# Study Questions on a Helical Binder for a GatB/YqeY Domain Protein

## The surface the binder covers

The target is a bacterial GatB/YqeY domain-containing protein. The surface covered here is built from helices and is mixed in character: leucine, isoleucine and methionine side chains lie among basic, acidic and polar ones. The binder is a small protein of 67 residues that meets this surface with its first and third helices. Every structure and every outcome below is computed, not measured, so whether any of these designs really binds is unknown.

Target sequence: MVDDGSAMSTNLEAQLREQLTAAIKAKDLRTANLIRMINTKIMERRTAKGFTGTVDDALILDVIATYKKSMEKARAEYASAGERGKEQIAEIEFEVAWCSKFLPQGLSEAELREAVVKVVAELPSKDPKMAGRVIGAIKKQFGDRADAQLAKKFAEEELAKG

Starting binder sequence: SERERREALLEIDAEGVRELLKKIPDPRKRRAIRKLWRKFKRRARRGEGDYWLEYGRFLLEVRKVLR

The predicted pose of the binder on its target:
């Protein structure tokens, strides 16, 4: 049985500190640099004008999730740049994988496509105008577990079959 | 000492910056990153700010240059 979520939740700051120390000792600069950037983002939240809360695990997870979303967007941009973006994509994929270890596991590409197909099959017609309705239904059912850009892509592909 | 710890960290991170710069073909971007690095080094050697947080800030600025 896993520990209660409260104890695990309050330990994320300590976990990041331990991972940073271990990464420095191992000369794992990729991991160390990523944690350093995450820590800076946390500190920016803590020192933002108007901040009155405390740094807790929920805030830390939000920083990590926000950072991951930013990297996923950057990955898409570099992918359209072809060979020129290859090195940046490799670093982004490392960082996305690291972030994902802390976050609820999202739907796989196959799971998301299957969910989109099911939603489209329930529509009265396969009309490309229904893309927003399909995306909305996926978002309602799966929330952040569904990659919004992939859901849009799959919805448009499936509706075009009509 | 604290100064010795900062110098040891600077040696490690300088190696990382050199490796990063090897992967950047645009000379204008390399020059901008070297300028950011020199600014960070001066602050770190003066003991200004928390080394870990300041290095994270430097890396985020590097990401803006590379974007």
């Amino acid at each position: 049985m896993v520990d209660d979520g409260s104890a695990m939740s309050t330990n994320l700051e300590a976990q990041l500190r331990e991972q940073l120390t271990a990464a420095i000792k191992a000369k794992d600069l990729r991991t160390a640099n990523l944690i350093r950037m995450i820590n800076t983002k946390i500190m920016e939240r803590r020192t933002a004008k108007g901040f009155t809360g405390t740094v807790d695990d929920a805030l830390i997870l939000d920083v990590i999730a926000t950072y991951k979303k930013s990297m996923e967007k950057a990955r898409a941009e570099y992918a359209s740049a072809g060979e020129r973006g290859k090195e940046q994509i490799a670093e982004i994929e490392f960082e996305v994988a690291w972030c994902s270890k802390f976050l609820p596991q999202g739907l796989s590409e196959a799971e998301l496509r299957e969910a989109v197909v099911k939603v489209v099959a329930e529509l009265p017609s396969k009309d490309p105008k229904m893309a927003g309705r399909v995306i909305g239904a996926i978002k309602k059912q799966f929330g952040d577990r569904a990659d919004a850009q992939l859901a849009k892509k799959f919805a448009e592909e499936e509706l075009a079959k009509g | 000492s604290e100064r010795e710890r900062r110098e040891a960290l600077l040696e490690i991170d300088a190696e990382g910056v050199r490796e990063l710069l090897k992967k950047i073909p645009d000379p204008r971007k390399r020059r901008a990153i070297r300028k950011l690095w020199r600014k960070f080094k001066r602050r770190a050697r003066r003991g200004e700010g928390d080394y870990w947080l300041e290095y994270g800030r430097f890396l985020l600025e590097v990401r803006k240059v590379l974007r």

In the starting model, most contacts come from the binder's third helix. Its Trp52 lies on the target's Leu20, Ile24 and Arg36, and its Tyr55 also rests on Arg36. Leu53, Leu59 and Leu60 cover a stretch of the target from Asn33 to Met43. Arg63 reaches Met37, Tyr67 and Glu95. From the first helix, Asp13 forms a salt bridge with the target's Arg36.

Each trial mutates the parent sequence, meaning the best design so far. A mutation is carried forward only when the variant is predicted to be better.

## The Glu87 edge and the third helix

Q: Trial 1. How would you describe the impact of p.Lys23Val on binding?

A: Negative, most likely. Lys23, on the binder's first helix, only grazes the target's Glu87. Valine removes the positive charge near that acid, which may contribute, but so slight a contact doesn't fully explain the loss. The variant's placement on the target is no longer predicted with confidence. The parent sequence stays as it was.

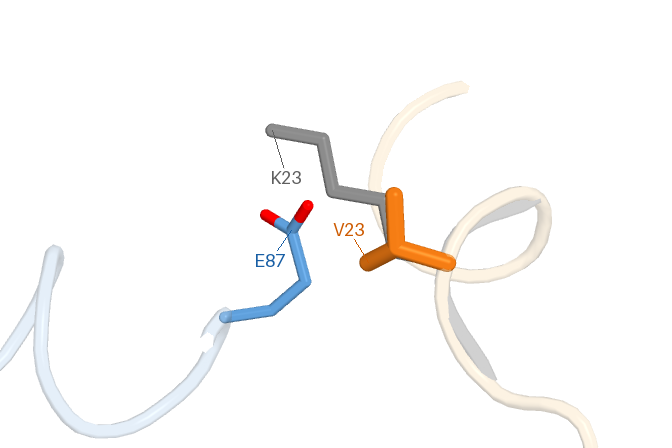
Close-up of p.Lys23Val laid onto the earlier design's pose, with the old side chain gray, the new one orange and the target's Glu87 blue. Dashes in these pictures mark polar contacts in a single prediction; the discussion ignores those that don't recur across predictions.

Q: Trial 2. Is the p.Arg57Glu/p.Arg63Leu variant a poorer binder of the target than the parent sequence?

A: Yes, a poorer binder, by prediction. Both residues sit on the binder's third helix. Arg57 makes only light contact with the target's Thr40 and Met43, while Arg63 covers Met37, hydrogen-bonds to Tyr67 and pairs with Glu95. Leucine has no charge to offer Glu95, a likely handicap, but the trial can't divide the blame between the two mutations. The model loses a reliable pose, and neither mutation is kept.

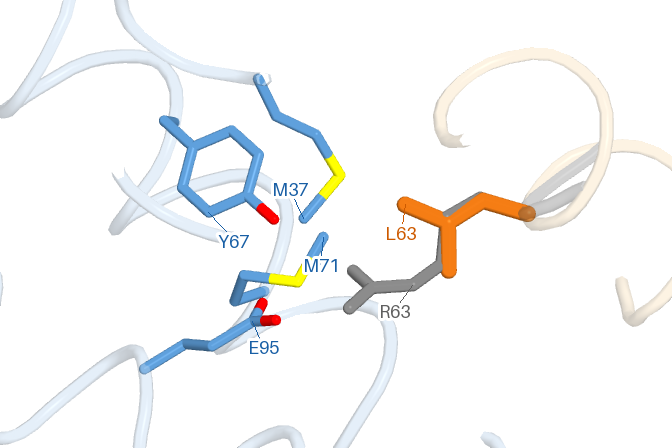
Close-up of p.Arg63Leu laid onto the earlier design's pose, with the target's Met37, Tyr67, Met71 and Glu95.

Q: Trial 3. Answer with up, down, or flat: how does the p.Leu59Ile/p.Leu60Phe variant affect binding?

A: Down, by prediction. In the parent sequence, Leu59 lies against the target's Asn33 and Met37, and its neighbor on the third helix, Leu60, against Met37, Thr40 and Lys41. Both replacements are still greasy, so a change of shape or size is the likelier problem. Which one matters is not settled here. The binder can't be placed confidently, and the parent sequence is unchanged.

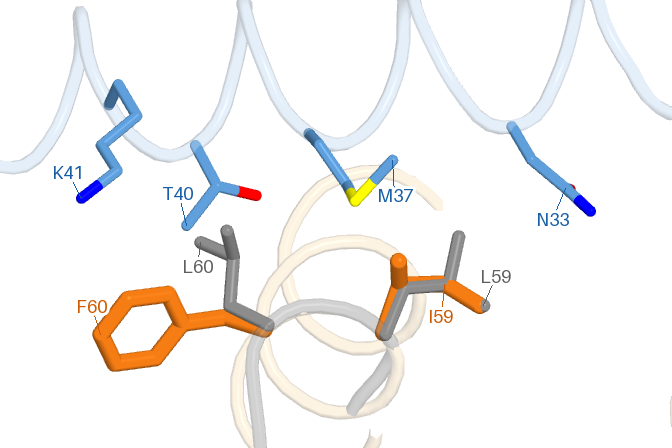
Close-up of p.Leu59Ile and p.Leu60Phe laid onto the earlier design's pose, with the target's Asn33, Met37, Thr40 and Lys41.

Q: Trial 4. Say whether p.Leu53Glu/p.Arg63Leu raises binding.

A: It doesn't; it is predicted to lower it. Leu53, on the third helix, covers the target's Asn39 and Met43, and its backbone hydrogen-bonds to Thr40. Glutamate puts a charge where a greasy side chain met Met43, while leucine at 63 again gives up the charge that faced Glu95. Either could hurt, and they are not separated. With no dependable pose for the pair, both are dropped.

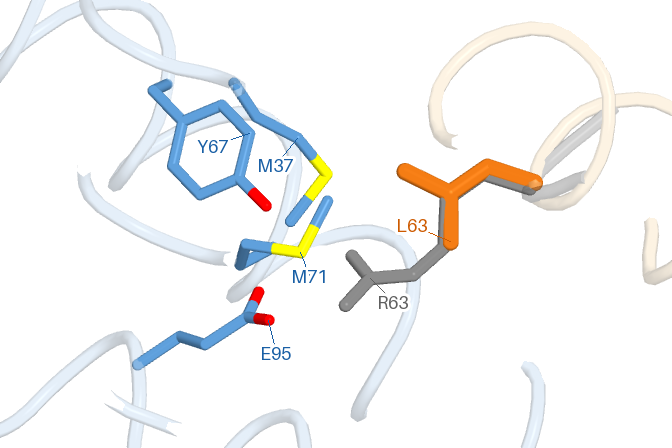
Close-up of p.Arg63Leu laid onto the earlier design's pose, with the target's Met37, Tyr67, Met71 and Glu95.

## The end and the middle of the third helix

Q: Trial 5. Is binding to the target diminished in the p.Leu66Arg variant?

A: No; it is predicted to be enhanced. Leu66, near the end of the third helix, has only a glancing contact with the target's Tyr78. Arginine in its place forms a salt bridge with the target's Glu91. Swapping a little-used greasy side chain for a charge opposite to Glu91's probably accounts for the gain. Arg66 is carried forward into the parent sequence.

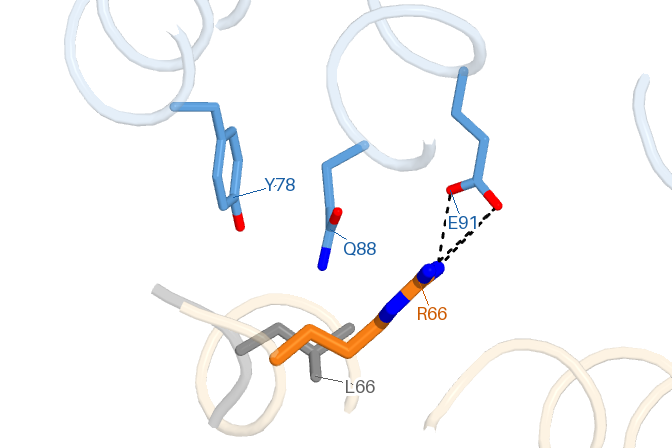
Close-up of p.Leu66Arg with the target's Tyr78, Gln88 and Glu91.

Q: Trial 6. How would you describe the impact of p.Leu59Ile on binding?

A: Strongly negative, most likely. This mutation now stands alone, on a parent sequence that carries Arg66. Leu59 rests on the target's Asn33 and Met37. Isoleucine is just as greasy and the same size, but branches closer to the backbone, so shape is the probable culprit. The model no longer settles on a pose. Leu59 stays.

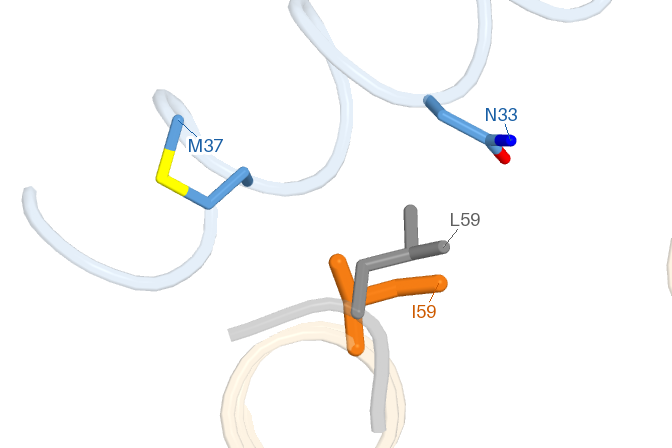
Close-up of p.Leu59Ile with the target's Asn33 and Met37.

Q: Trial 7. Is the p.Arg57Lys variant a poorer binder of the target than the parent sequence?

A: No, an equivalent binder, by prediction. Arg57, in the middle of the third helix, brushes the target's Thr40, and lysine does the same. The positive charge is kept and the contact is light either way, which fits the lack of change. With nothing gained, the parent sequence keeps its arginine.

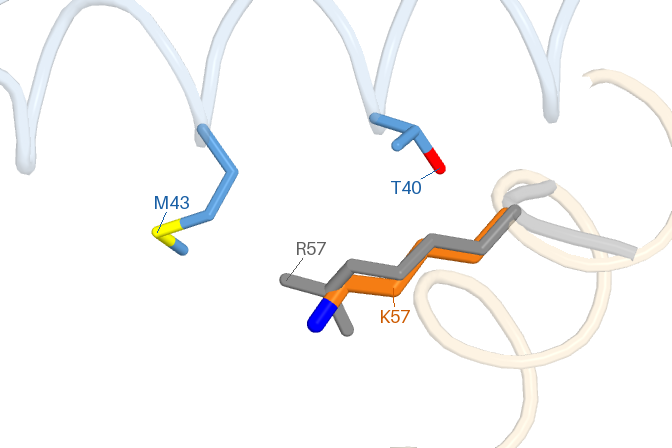
Close-up of p.Arg57Lys with the target's Thr40 and Met43.

## Where the first and third helices meet the target

Q: Trial 8. Answer with up, down, or flat: how does the p.Glu15Tyr/p.Arg63Ile variant affect binding?

A: Down, and by a large margin, in the prediction. Glu15, on the first helix, barely reaches the target's Lys27. Arg63 does much more, touching Met37, hydrogen-bonding to Tyr67 and pairing with Glu95. Isoleucine can't replace that charge, which probably hurts, though tyrosine's share is unknown. The interface is no longer modelled with confidence, and both mutations are set aside.

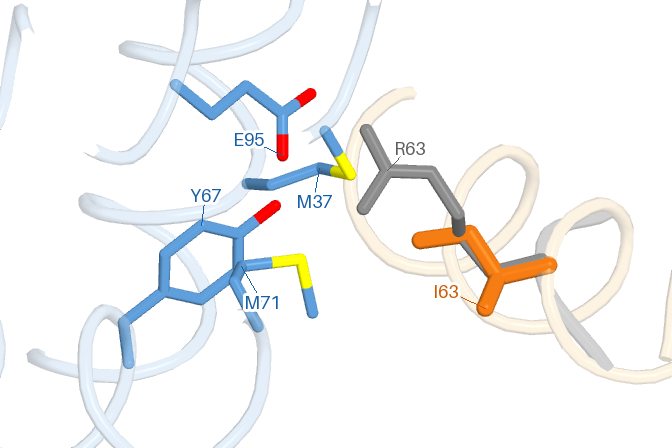
Close-up of p.Arg63Ile laid onto the earlier design's pose, with the target's Met37, Tyr67, Met71 and Glu95.

Q: Trial 9. Say whether p.Lys23Glu/p.Arg63Ala raises binding.

A: It doesn't; it is predicted to lower it greatly. In the current parent sequence, Lys23 on the first helix rests against the target's Glu87, and Arg63 on the third keeps its contacts with Met37, Tyr67 and Glu95. Glutamate would set like charges near each other at Glu87, and alanine is too short and neutral to do arginine's work. Both changes look unfavorable, but their effects can't be told apart. No trustworthy pose remains, and the parent sequence stands.

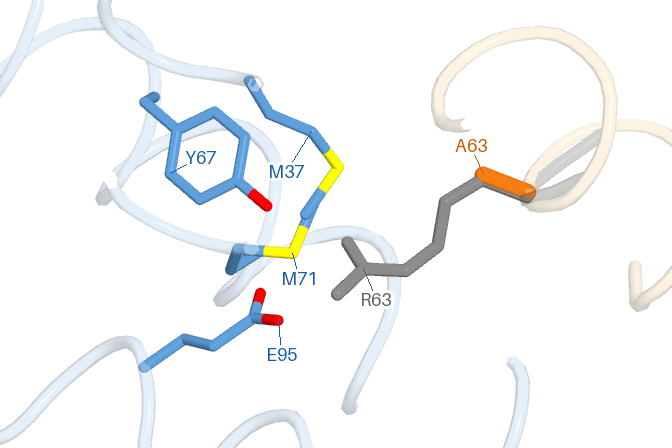
Close-up of p.Arg63Ala laid onto the earlier design's pose, with the target's Met37, Tyr67, Met71 and Glu95.

Q: Trial 10. Is binding to the target diminished in the p.Gly56Phe variant?

A: Yes, strongly diminished, by prediction. Gly56 lies on the third helix, lightly touching the target's Arg36, Met37 and Thr40. Glycine has no side chain, so phenylalanine adds a large ring right where the two proteins are close. Crowding is the likely reason that a confident pose disappears. Glycine remains in the parent sequence.

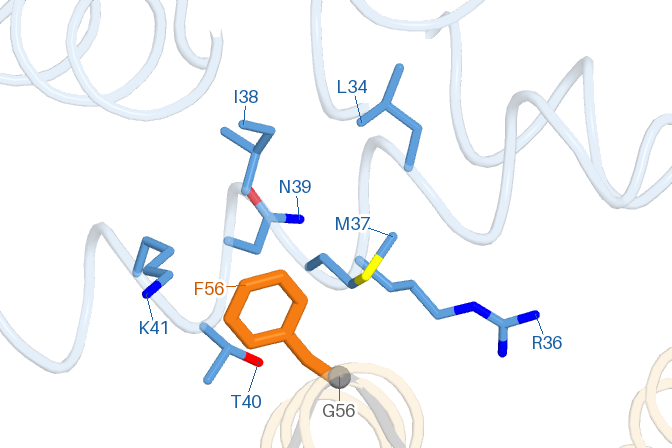
Close-up of p.Gly56Phe laid onto the earlier design's pose, with the target's Leu34, Arg36, Met37, Ile38, Asn39, Thr40 and Lys41.

Q: Trial 11. How would you describe the impact of p.Asp13Leu on binding?

A: Strongly negative, most likely. Asp13, on the first helix, forms a salt bridge with the target's Arg36. Leucine is similar in size but uncharged, so it leaves Arg36 without that partner, a plausible cause since this is the only mutation. The variant can't be docked confidently in the model. Asp13 is retained.

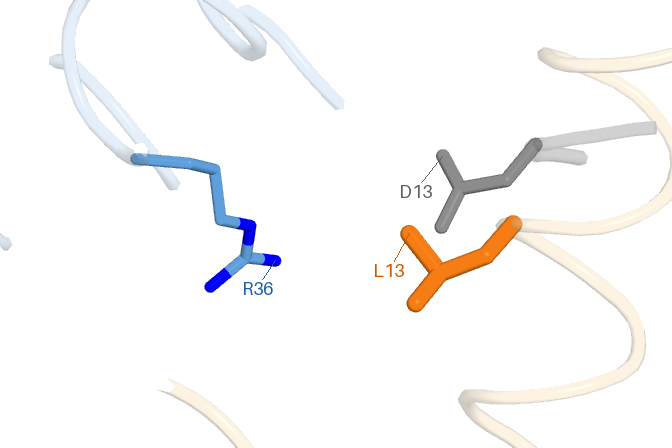
Close-up of p.Asp13Leu with the target's Arg36.

## Around Arg36, Thr40 and the ends of the helices

Q: Trial 12. Is the p.Leu53Ile/p.Tyr55Ala variant a poorer binder of the target than the parent sequence?

A: No, it is a better binder, by prediction. Both positions are on the third helix. Isoleucine at 53 still covers the target's Met43, adds contact with Asn39, and keeps the backbone hydrogen bond to Thr40. Alanine at 55 still rests on Arg36, as tyrosine did, with far less bulk. These modest shifts don't clearly explain the gain, and the two mutations aren't separated. Both are carried forward.

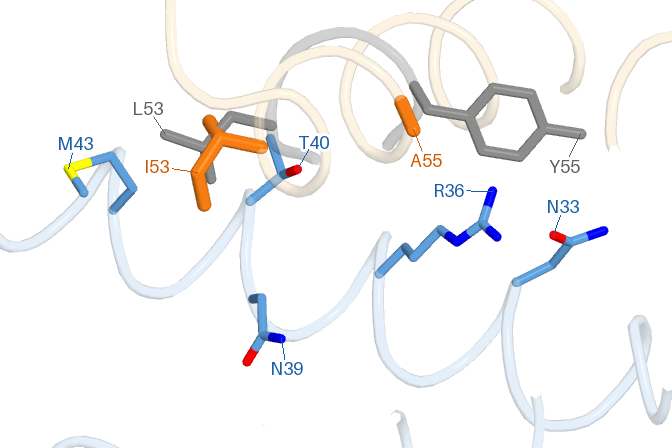
Close-up of p.Leu53Ile and p.Tyr55Ala with the target's Asn33, Arg36, Asn39, Thr40 and Met43.

Q: Trial 13. Answer with up, down, or flat: how does the p.Trp52Gln variant affect binding?

A: Up, and by a large margin, in the prediction. Trp52, at the start of the third helix's contacts, covers the target's Leu20, Ile24 and Arg36. Glutamine keeps the contact with Leu20, gives up Ile24, and hydrogen-bonds to Arg36. The binder's Arg57 also settles more firmly on Thr40. A polar partner for Arg36 may outweigh the lost greasy contact. Gln52 joins the parent sequence.

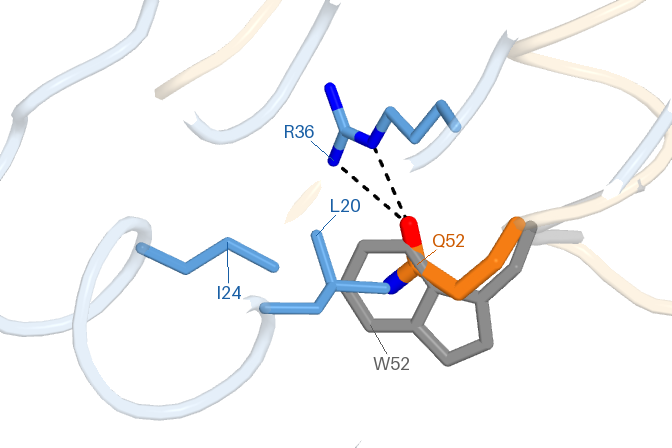
Close-up of p.Trp52Gln with the target's Leu20, Ile24 and Arg36.

Q: Trial 14. Say whether p.Ala55Val/p.Arg67Ile raises binding.

A: It doesn't; predicted binding is flat. Valine at 55 on the third helix rests on the target's Arg36, just as alanine did. At the chain's last residue, isoleucine makes fuller contact with Tyr78 than arginine had. Meanwhile, the binder's Arg63 loses its contact with Met37, so a gain and a loss may cancel. Neither mutation is kept.

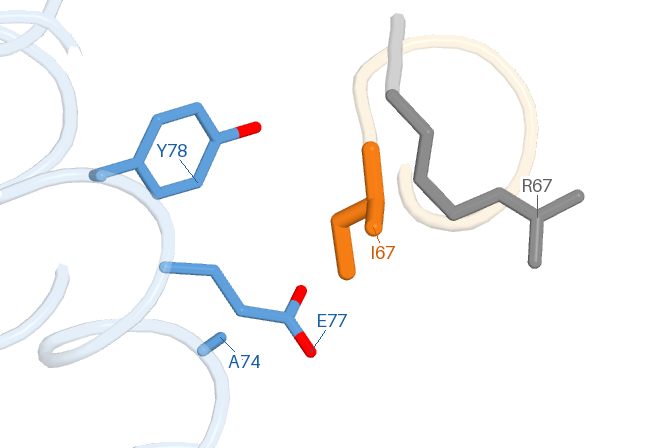
Close-up of p.Arg67Ile with the target's Ala74, Glu77 and Tyr78.

Q: Trial 15. Is binding to the target diminished in the p.Gly16Met/p.Arg63Lys variant?

A: No, it is undiminished, by prediction. On the first helix, methionine at 16 covers the target's Leu29, which glycine barely met. On the third, lysine at 63 keeps the contact with Met37 and the salt bridge with Glu95 but loses the hydrogen bond to Tyr67. Retaining the positive charge probably helps, though methionine could be masking a small cost. The parent sequence is unchanged.

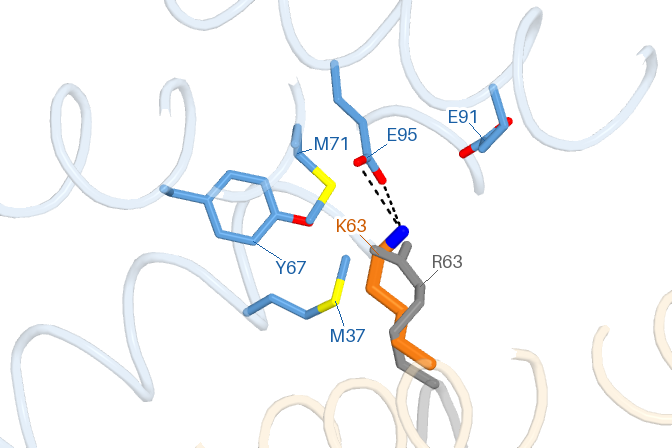
Close-up of p.Arg63Lys with the target's Met37, Tyr67, Met71, Glu91 and Glu95.

## The Met37 contacts and the first helix

Q: Trial 16. How would you describe the impact of p.Leu59Gln on binding?

A: Strongly negative, most likely. In the current parent sequence, Leu59 on the third helix lies against the target's Asn33, Arg36 and Met37. Glutamine is similar in length but polar, and probably a poor match for Met37. The predicted pose becomes unreliable. Leucine stays.

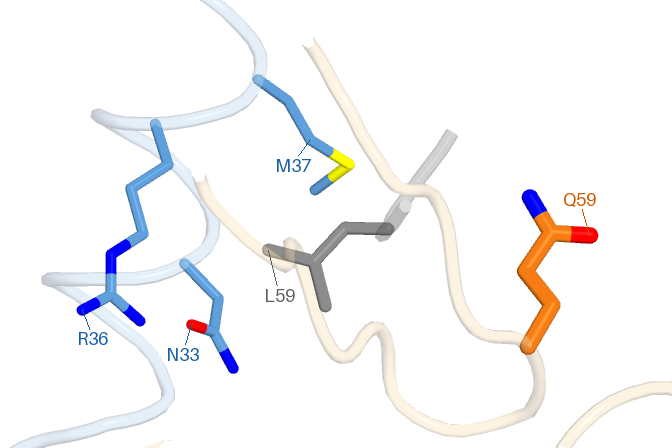
Close-up of p.Leu59Gln laid onto the earlier design's pose, with the target's Asn33, Arg36 and Met37.

Q: Trial 17. Is the p.Leu9Arg/p.Arg63Val variant a poorer binder of the target than the parent sequence?

A: Yes, a far poorer binder, by prediction. Leu9, on the first helix, covers the target's Ile24; arginine there finds no lasting contact. Valine at 63 merely grazes Met37, and the links to Tyr67 and Glu95 are gone. Greasy contact is lost at one site and charge pairing at the other, so both may contribute. Both mutations are rejected.

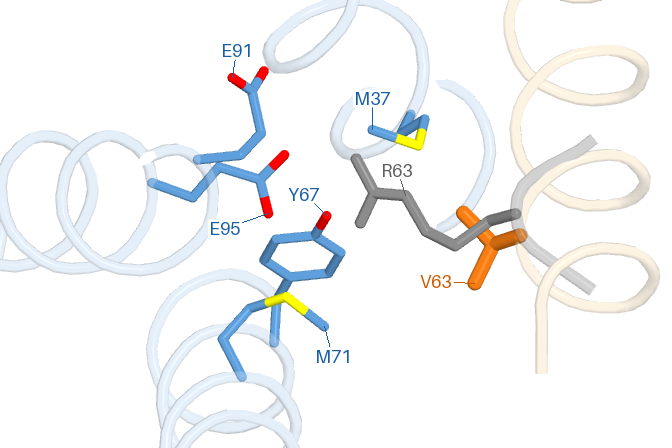
Close-up of p.Arg63Val with the target's Met37, Tyr67, Met71, Glu91 and Glu95.

Q: Trial 18. Answer with up, down, or flat: how does the p.Leu59Asn/p.Arg63Phe variant affect binding?

A: Down, and far down, in the prediction. On the third helix, asparagine replaces the greasy Leu59 that met the target's Asn33, Arg36 and Met37, while phenylalanine replaces the charged Arg63 that met Met37, Tyr67 and Glu95. Each swap probably mismatches its surroundings, but their shares are unknown. No pose is predicted with confidence, and the parent sequence holds.

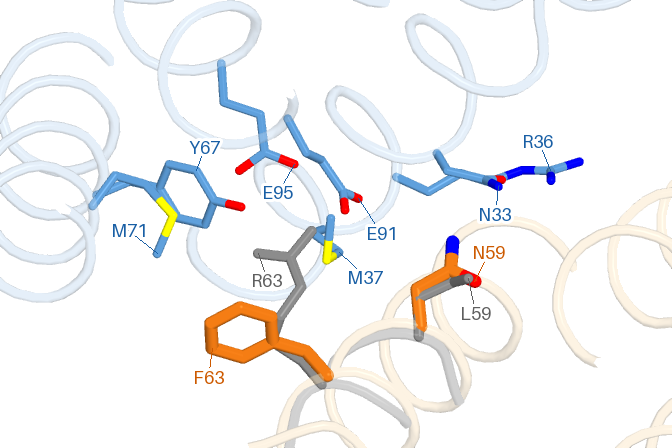
Close-up of p.Leu59Asn and p.Arg63Phe laid onto the earlier design's pose, with the target's Asn33, Arg36, Met37, Tyr67, Met71, Glu91 and Glu95.

Q: Trial 19. Say whether p.Ile12Ala raises binding.

A: It doesn't; predicted binding is flat. Ile12, on the first helix, covers the target's Leu29, and the smaller alanine scarcely reaches it. That the loss costs nothing noticeable suggests this contact adds little. The parent sequence keeps Ile12.

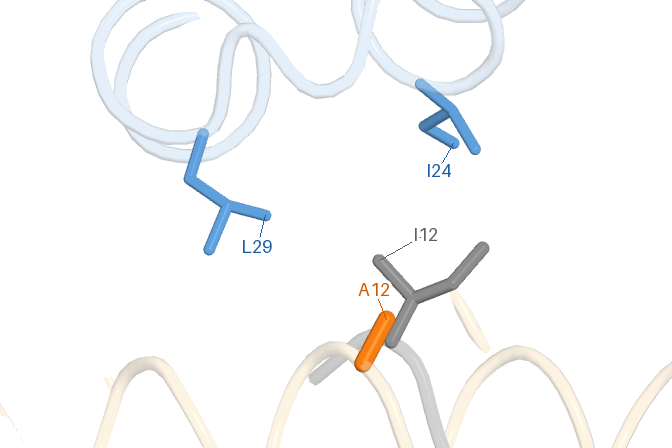
Close-up of p.Ile12Ala with the target's Ile24 and Leu29.

## The finished interface and what this target wants

The best design carries p.Trp52Gln/p.Leu53Ile/p.Tyr55Ala/p.Leu66Arg and is predicted to bind far better than the starting one.

Final binder sequence: SERERREALLEIDAEGVRELLKKIPDPRKRRAIRKLWRKFKRRARRGEGDYQIEAGRFLLEVRKVRR

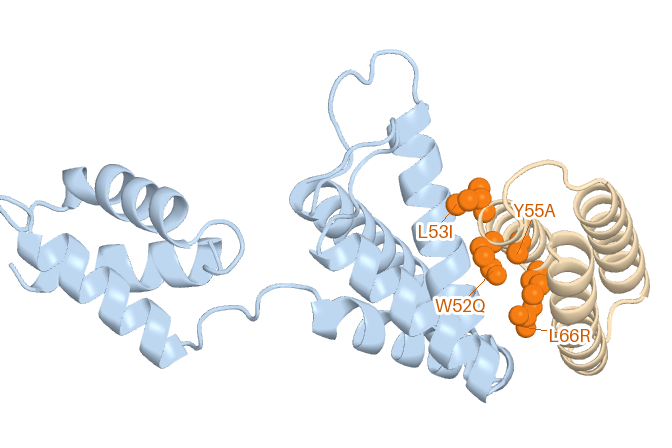
The whole final complex, with the target pale blue, the binder pale orange and the side chains that differ from the start shown as orange spheres.

The predictions favor a third helix that is greasy in its middle and positively charged toward its end. Position 59 wants leucine specifically: isoleucine and glutamine each fail alone, and asparagine fails in a pair. Leu60 covers Met37, Thr40 and Lys41 in the target, but its one replacement, phenylalanine, came together with a change at 59, so its needs remain open. Position 53 accepts leucine or isoleucine; glutamate appears only in a losing pair.

Position 63 appears to need a positive charge facing the target's Glu95. Lysine holds level in a pair, while every uncharged replacement falls in a losing pair. Arginine at 66 adds a salt bridge with Glu91.

The target's Arg36 favors Asp13 and Gln52, an acidic and a polar partner. Beside it, position 55 works with a small side chain, alanine or valine, and position 56 should stay glycine rather than take a bulky ring. On the first helix, Ile12 can shrink without a predicted cost, whereas Leu9 is best left greasy, though its only test was in a pair. Lys23 is also best left alone, for reasons its light contact only partly explains.

Above all, the predictions advise against uncharged side chains opposite the target's acids, polar ones in place of Leu59, and added bulk where the helices run close.